A nanobody against the epsilon subunit of RNA polymerase

An arginine stands out in this site on the epsilon subunit of DNA-directed RNA polymerase from Lactobacillaceae. It sits in a helical segment, where the framework, CDR2 and CDR3 of the starting nanobody all meet it.

Target sequence: MIYKVLYQPNPQENPKRESTKSLYLNANTEAEVRDLIRDNTSYTVEYIQPLAGKHLEFEQKEPGFKITEFK

Starting nanobody: QVQLVESGGGMVQPGGSLRLSCAASGFTISDYVTAWVRRAPGKGPEWVSTILGERGLAYYADSVKGRFTISRDNAKNTLYLQMNSLKPEDTALYYCARDDHFYDYDPLYGYGYWGQGTQVTVSS

Predicted structure:
């Protein structure tokens, strides 16, 4: 399942809308998504959203859409 | 059918308050990123505020920080914007939107659905 993750990349900075970033992961559960981020990054997770149906199709149409893979 | 319907606009004096509502249908509002955007006369759209999914973390444009509060009532599937200490510069057509793509650099890009807007006019 594809999950969208909104996060702050730098835990040393005050969170702002313009510093909030998104990435996309393939995982089986939200807990797995949290584990992947914790184990592979120093990001602060702000929101995890499962993507399916028309919303997933909408996001996949963007030229820069990419599934993040660790290792 | 995803729909967003804004209400609560009106005419108010400087220093006054208004509360805007955005009734959502066709989706659960707490499952999505939603936002308020405004368009002042003769200007392009300006992002006002965003509220993130289930945790309700919120961000504001500098021009409204400390005066505006975004919130939700999940039981009513409704987004709110509480506007206090209103200024003539806040005069605009206010839209709510569902932010389906969430661009980090451009807070106006990626909105999949919009309402028709509600007019706020701040004048003496």

Residues are numbered sequentially along each chain, not by an antibody scheme. Every structure and every change in binding described here is computed, and none is measured.

Around the target's Arg17 lie Pro15, Lys16 and Thr20. Its strands contribute Lys4, Leu6, Gln8, Lys21, Ser22, Glu46, Tyr47 and Gln49, while a helix presents His55, Phe58 and Glu59, with Glu62 just beyond. Each design below adds one mutation to the baseline, meaning the best nanobody so far.

Design 1. P107S replaces a CDR3 proline that rests against the target's Arg17. Predicted affinity falls, and the starting nanobody remains the baseline. The variant cannot be placed reliably on the target, so its contacts are unknown. Proline offers a nonpolar ring and restricts the backbone, and serine probably gives up useful packing, loop rigidity or both.

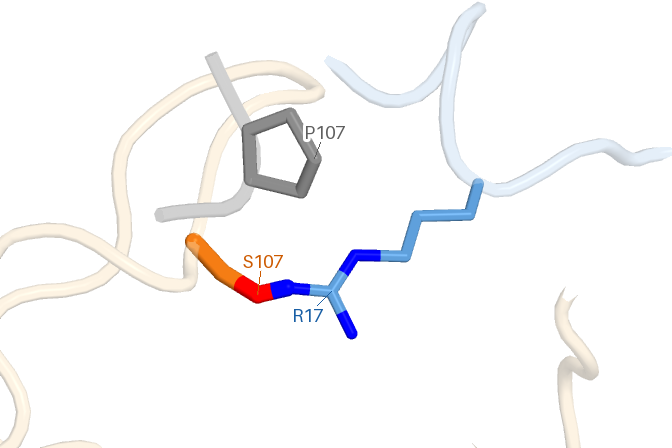
P107S beside the target's Arg17, with the old side chain in gray, the new one in orange and the target residue in blue. These views use one predicted model apiece and draw its polar contacts as dashes; the text goes by what most predictions agree on, which may be fewer bonds.

Design 2. Y103S changes a CDR3 tyrosine that hydrogen-bonds to the target's Arg17 through its backbone. Predicted affinity rises sharply, and this design becomes the baseline. Ser103 keeps the backbone bond, and the neighboring Asp104 gains a hydrogen bond to the target's Ser22. A main-chain bond needs no aromatic ring, and removing that bulk may let the loop settle more comfortably.

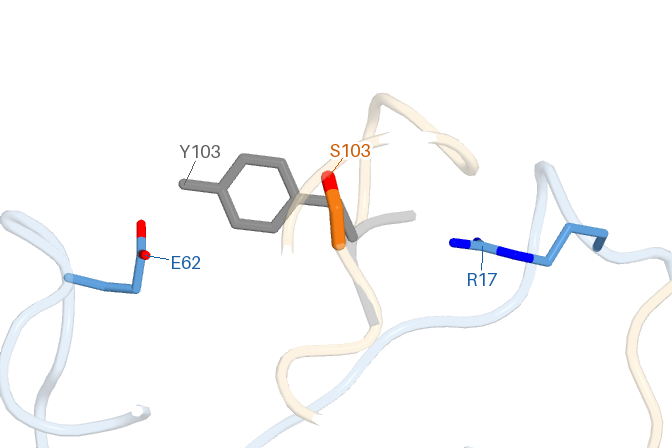
Y103S, shown with the target's Arg17 and Glu62.

Design 3. In CDR3, His101 hydrogen-bonds to the target's Glu59 and lies against both Glu59 and Glu62. The mutation H101R leaves the modelled interaction about as strong as before and is not kept. Arg101 forms a salt bridge with Glu59, bonds to that residue's backbone and still touches Glu62, while its own backbone bonds to the target's Lys4. A cation suits this acidic patch, but the binder's Pro107 loses contact with Arg17, which may cancel the benefit.

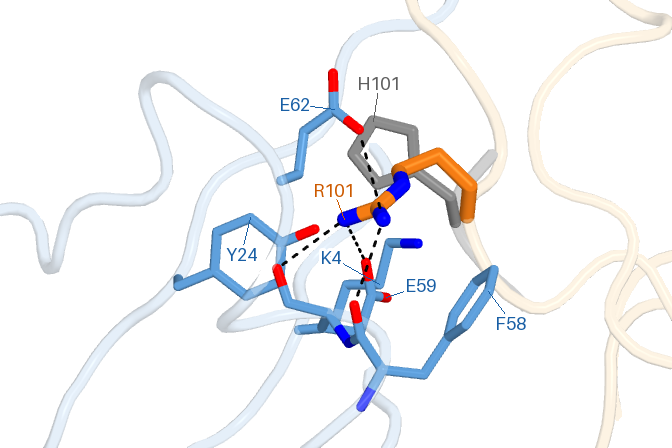
H101R among the target's Lys4, Tyr24, Phe58, Glu59 and Glu62.

Design 4. Y32H alters a CDR1 tyrosine that leans on the target's His55 and makes a backbone hydrogen bond to its Tyr47. The mutation is predicted to destabilize the complex, so Tyr32 stays. His32 only grazes the target's Tyr47, Gln49 and His55, and the bond from the binder's Asp104 to Ser22 disappears. The smaller, more polar ring probably covers His55 less well.

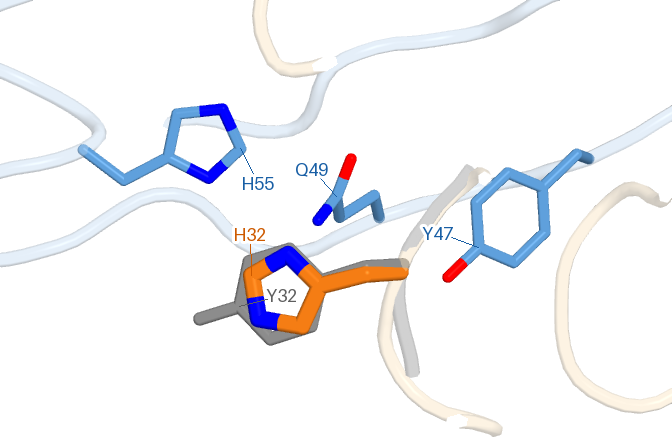
Y32H near the target's Tyr47, Gln49 and His55.

Design 5. Asp100 of CDR3 sits against the target's His55 and Phe58, with backbone hydrogen bonds to Lys4 and His55. For D100Y the predicted effect is strongly negative, and the baseline stands. No dependable bound arrangement emerges. A bulky ring may not fit where the short aspartate lies, or the carboxylate may help to shape the loop.

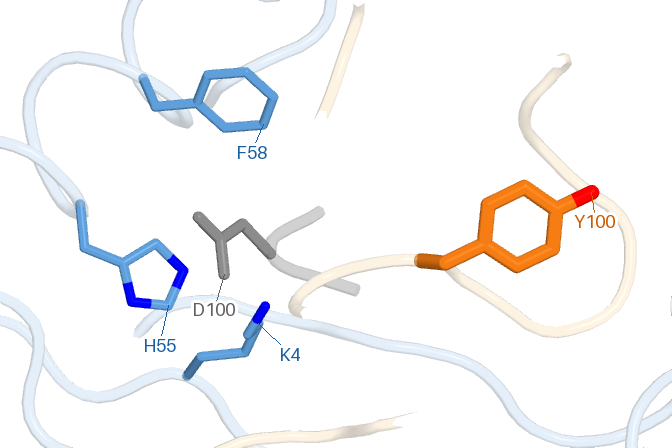
D100Y laid onto the earlier design's pose, with the target's Lys4, His55 and Phe58.

Design 6. Y32F removes the hydroxyl from the CDR1 tyrosine that contacts the target's His55 and, through its backbone, Tyr47. Predicted affinity is essentially unchanged, and the baseline keeps tyrosine. Phe32 still lies against His55, although the backbone bond is absent. Set beside Y32H, this suggests that the six-membered aromatic ring matters more than the hydroxyl.

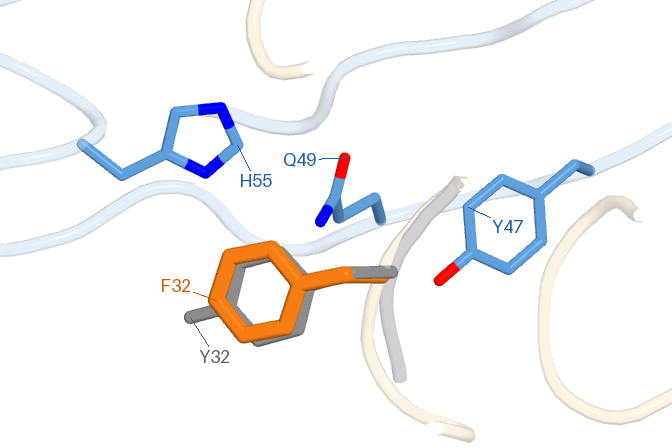
Y32F near the target's Tyr47, Gln49 and His55.

Design 7. G110R puts a long, charged side chain on a CDR3 glycine that just brushes the target's Phe58. The modelled interaction gets weaker, and the mutation is dropped. Arg110 lies against the target's Arg17, bringing positive charges together. Elsewhere the binder's Thr50 gains contact with Arg17, Asp99 forms a salt bridge with it, and Tyr59 gains packing against Glu46. Meanwhile the binder's Asp31, Tyr32 and Leu52 lose contacts with the target's Gln49, His55 and Leu6, respectively. Repulsion and this rearrangement probably outweigh the gains.

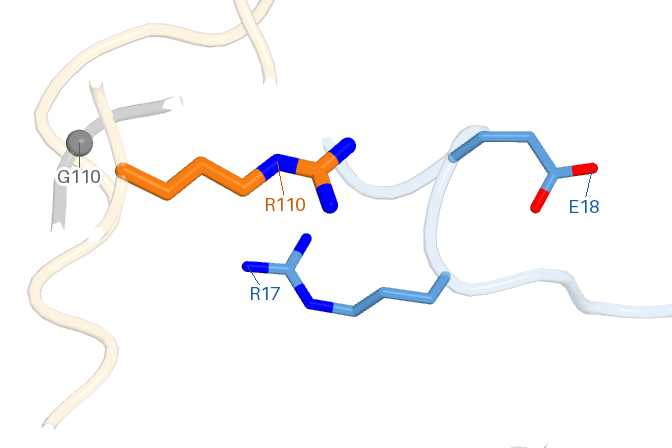
G110R with the old binder laid onto the new pose, beside the target's Arg17 and Glu18.

Design 8. Gly112, also in CDR3, makes only glancing contact with the target's Phe58. With G112L, predicted affinity falls, so glycine is retained. Leu112 does pack against Phe58, and the binder's His101 gains a backbone bond to Lys4. However, His101 loses its packing against the target's Glu59, and Asp104 its hydrogen bond to the target's Ser22. A sensible hydrophobic pairing seems to come at the expense of the rest of the loop.

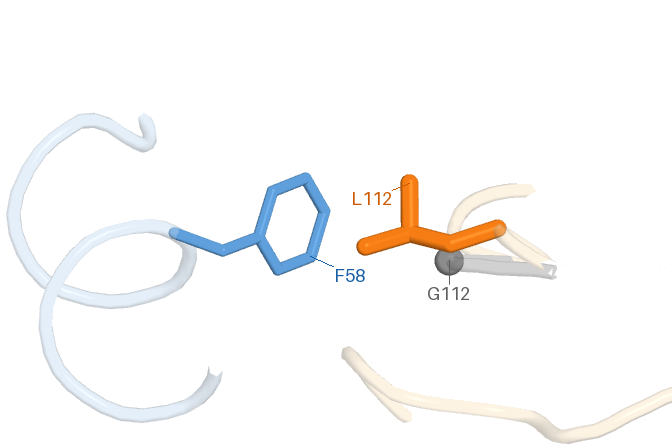
G112L beside the target's Phe58.

Design 9. G112S gives the same glycine, at the edge of the target's Phe58, a small polar side chain. The predicted effect is neutral, and the baseline does not change. Ser112 hardly reaches Phe58. The binder's His101 shifts its contacts just as it does with leucine, but Asp104 keeps its bond to Ser22. The position appears to tolerate a small residue better than a bulky one.

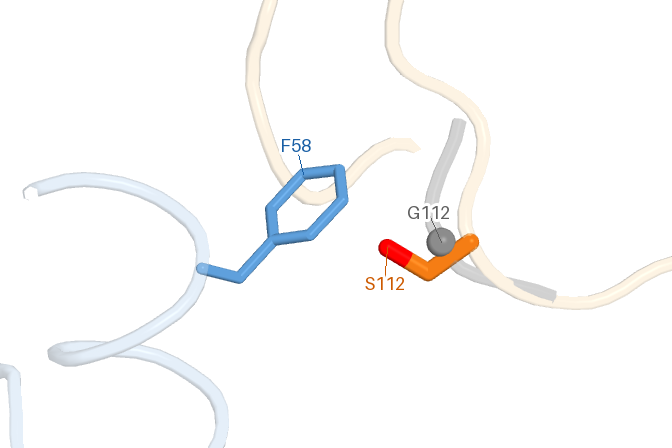
G112S beside the target's Phe58.

Design 10. Y111L exchanges a CDR3 tyrosine that only skims the target's Phe58. This mutation is predicted to stabilize the complex and joins Y103S in the baseline. Leu111 has no lasting contact with the target. The binder's Asp99 and Asp104 gain salt bridges to the target's Arg17 and Lys21, respectively, while Asp100 loses its backbone bond to Lys4 and Asp104 its bonds to Ser22. The benefit is presumably indirect, through loop shape, but these mixed changes do not clearly explain it.

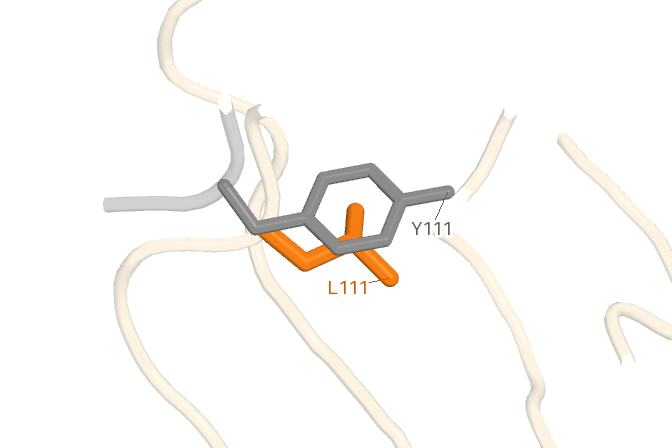
Y111L, with no target residue close enough to be drawn.

Design 11. H101A trims to a methyl group the CDR3 histidine that bonds to the target's Glu59 and touches Glu62. Predicted affinity falls steeply, and His101 stays. The variant's position on the target is too uncertain to assign contacts. Since arginine is tolerated here, the acidic patch probably calls for a side chain that can reach it and donate a hydrogen bond.

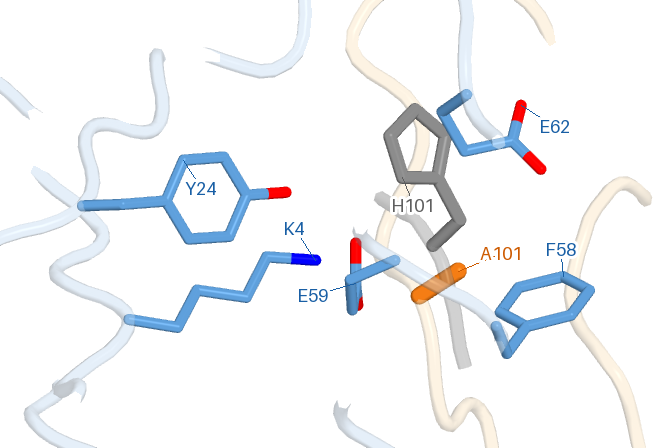
H101A among the target's Lys4, Tyr24, Phe58, Glu59 and Glu62.

Design 12. Tyr59 of CDR2 hydrogen-bonds to the target's Gln8 and Glu46 and lies along Pro15, Lys16 and Arg17. With Y59L the modelled interaction gets stronger, and the mutation is carried forward. Leu59 gives up the hydrogen bonds but keeps the packing. The binder's Leu57 now reaches Pro15, the Asp100 backbone bonds to Gln49, and His101 bonds to His55. In exchange, the binder's Asp31, Tyr32 and Leu52 lose contacts with the target's Gln49, His55 and Tyr47, respectively. Nonpolar fit seems to be what counts here, perhaps because the tyrosine's hydrogen bonds do little more than replace bonds to water.

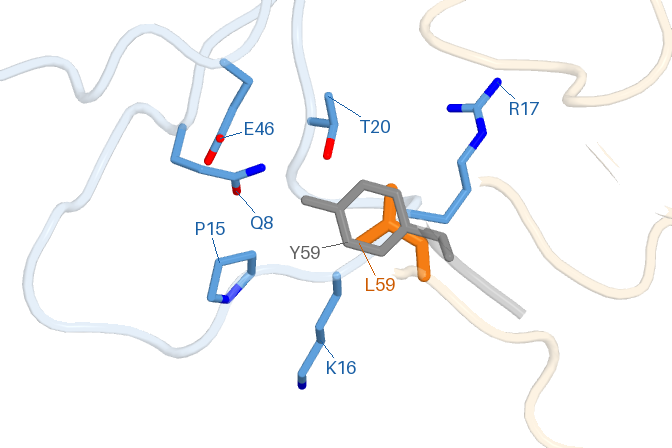
Y59L with the target's Gln8, Pro15, Lys16, Arg17, Thr20 and Glu46.

Design 13. S103T adds a methyl group to the CDR3 serine whose backbone bonds to the target's Arg17. Predicted affinity holds about level, and serine remains in the baseline. Thr103 preserves the bond, and the binder's Thr50 and Asp99 gain polar contacts with Arg17. The binder's Asp104 trades its Lys21 packing and its bond to the Ser22 backbone for contact with the target's Glu18, while Leu59 parts from the target's Pro15. Tyrosine, serine and threonine all make the same backbone bond, so small size is the likely advantage of the latter two.

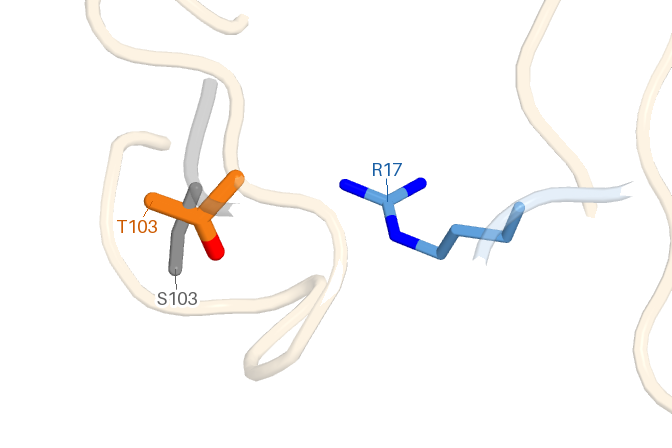
S103T beside the target's Arg17.

Design 14. P107S is now made in the baseline carrying Y59L, Y103S and Y111L, where the CDR3 proline still rests on the target's Arg17. The predicted effect is strongly negative, and proline is kept. Once more the complex cannot be modelled with confidence. A loss in both backgrounds supports the inference that this ring provides packing or stiffness that serine cannot.

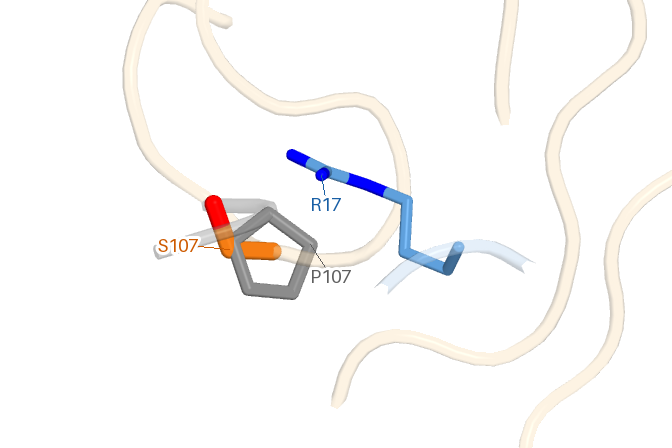
P107S laid onto the earlier design's pose, beside the target's Arg17.

Design 15. F102E replaces a CDR3 phenylalanine that nestles among the target's Leu6, Arg17 and Thr20 and bonds to Lys4 through its backbone. The modelled interaction gets much weaker, leaving the baseline as it is. No trustworthy binding geometry is found. Although lysine and arginine are nearby, the surface under the ring is probably largely nonpolar, and burying a carboxylate there would be costly.

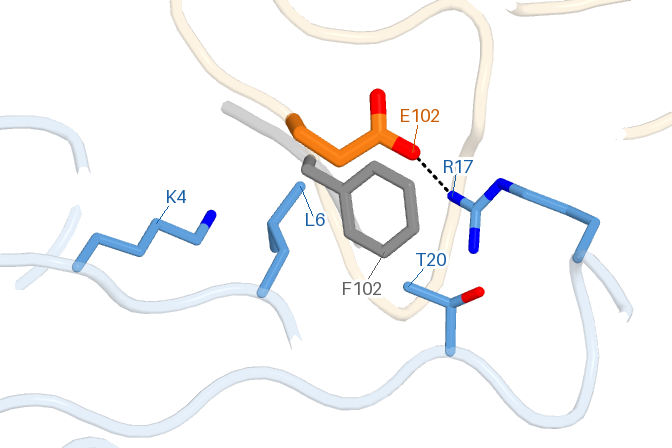
F102E among the target's Lys4, Leu6, Arg17 and Thr20.

Design 16. R55W changes a CDR2 arginine in marginal contact with the target's Val45 and Glu46. It is predicted neither to stabilize nor to destabilize the complex appreciably, and is not adopted. Trp55 finds no consistent partner, and the binder's His101 loses its hydrogen bond to the target's His55. The position seems too peripheral for either side chain to contribute much.

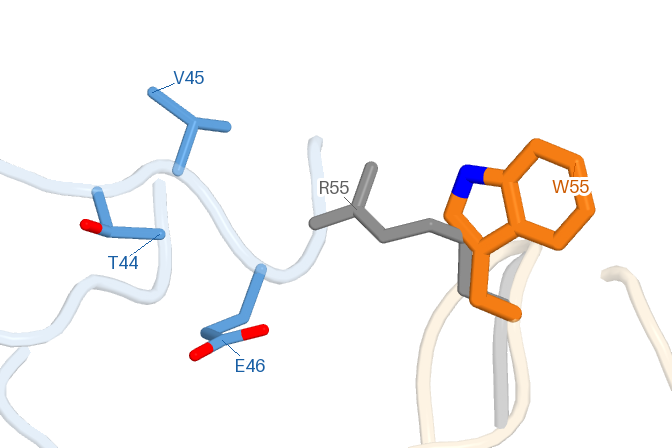
R55W near the target's Thr44, Val45 and Glu46.

The best nanobody overall is design 12, which combines Y59L, Y103S and Y111L. Its interface is modelled with confidence, and its predicted binding is far better than that of the starting nanobody.

Final sequence: QVQLVESGGGMVQPGGSLRLSCAASGFTISDYVTAWVRRAPGKGPEWVSTILGERGLALYADSVKGRFTISRDNAKNTLYLQMNSLKPEDTALYYCARDDHFSDYDPLYGLGYWGQGTQVTVSS

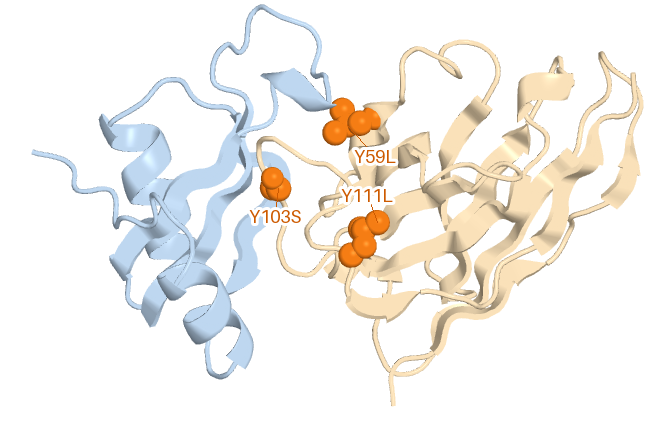
The whole final complex, with the target in pale blue, the binder in pale orange and the side chains that differ from the start as orange spheres.

For this target, the predictions favor a binder that surrounds Arg17 with nonpolar side chains: Trp47, Leu59, Phe102 and Pro107. They also favor a small residue at binder position 103, serine or threonine, whose backbone bonds to that arginine. Facing the target's helix, they prefer aspartate to tyrosine at binder position 100 and a hydrogen-bond donor, histidine or arginine, at 101. Tyrosine or phenylalanine suits position 32, although its contact with His55 is absent from the final model. Leucine is preferred to tyrosine at 111, and glycine or serine to leucine at 112.

The remaining contacts are not tested by mutation. The binder's Asp31 and Val33 meet the target's Tyr47, its Leu52 and Leu57 meet Glu46, its Asp104 meets Lys21 and Ser22, and its Tyr109 meets Phe58 and Glu62.

What the predictions disfavor in the binder is bulk at 100, 103 or 112, a positive charge at 110 beside the target's Arg17, an acid in place of Phe102, histidine at 32, alanine at 101 and serine in place of Pro107.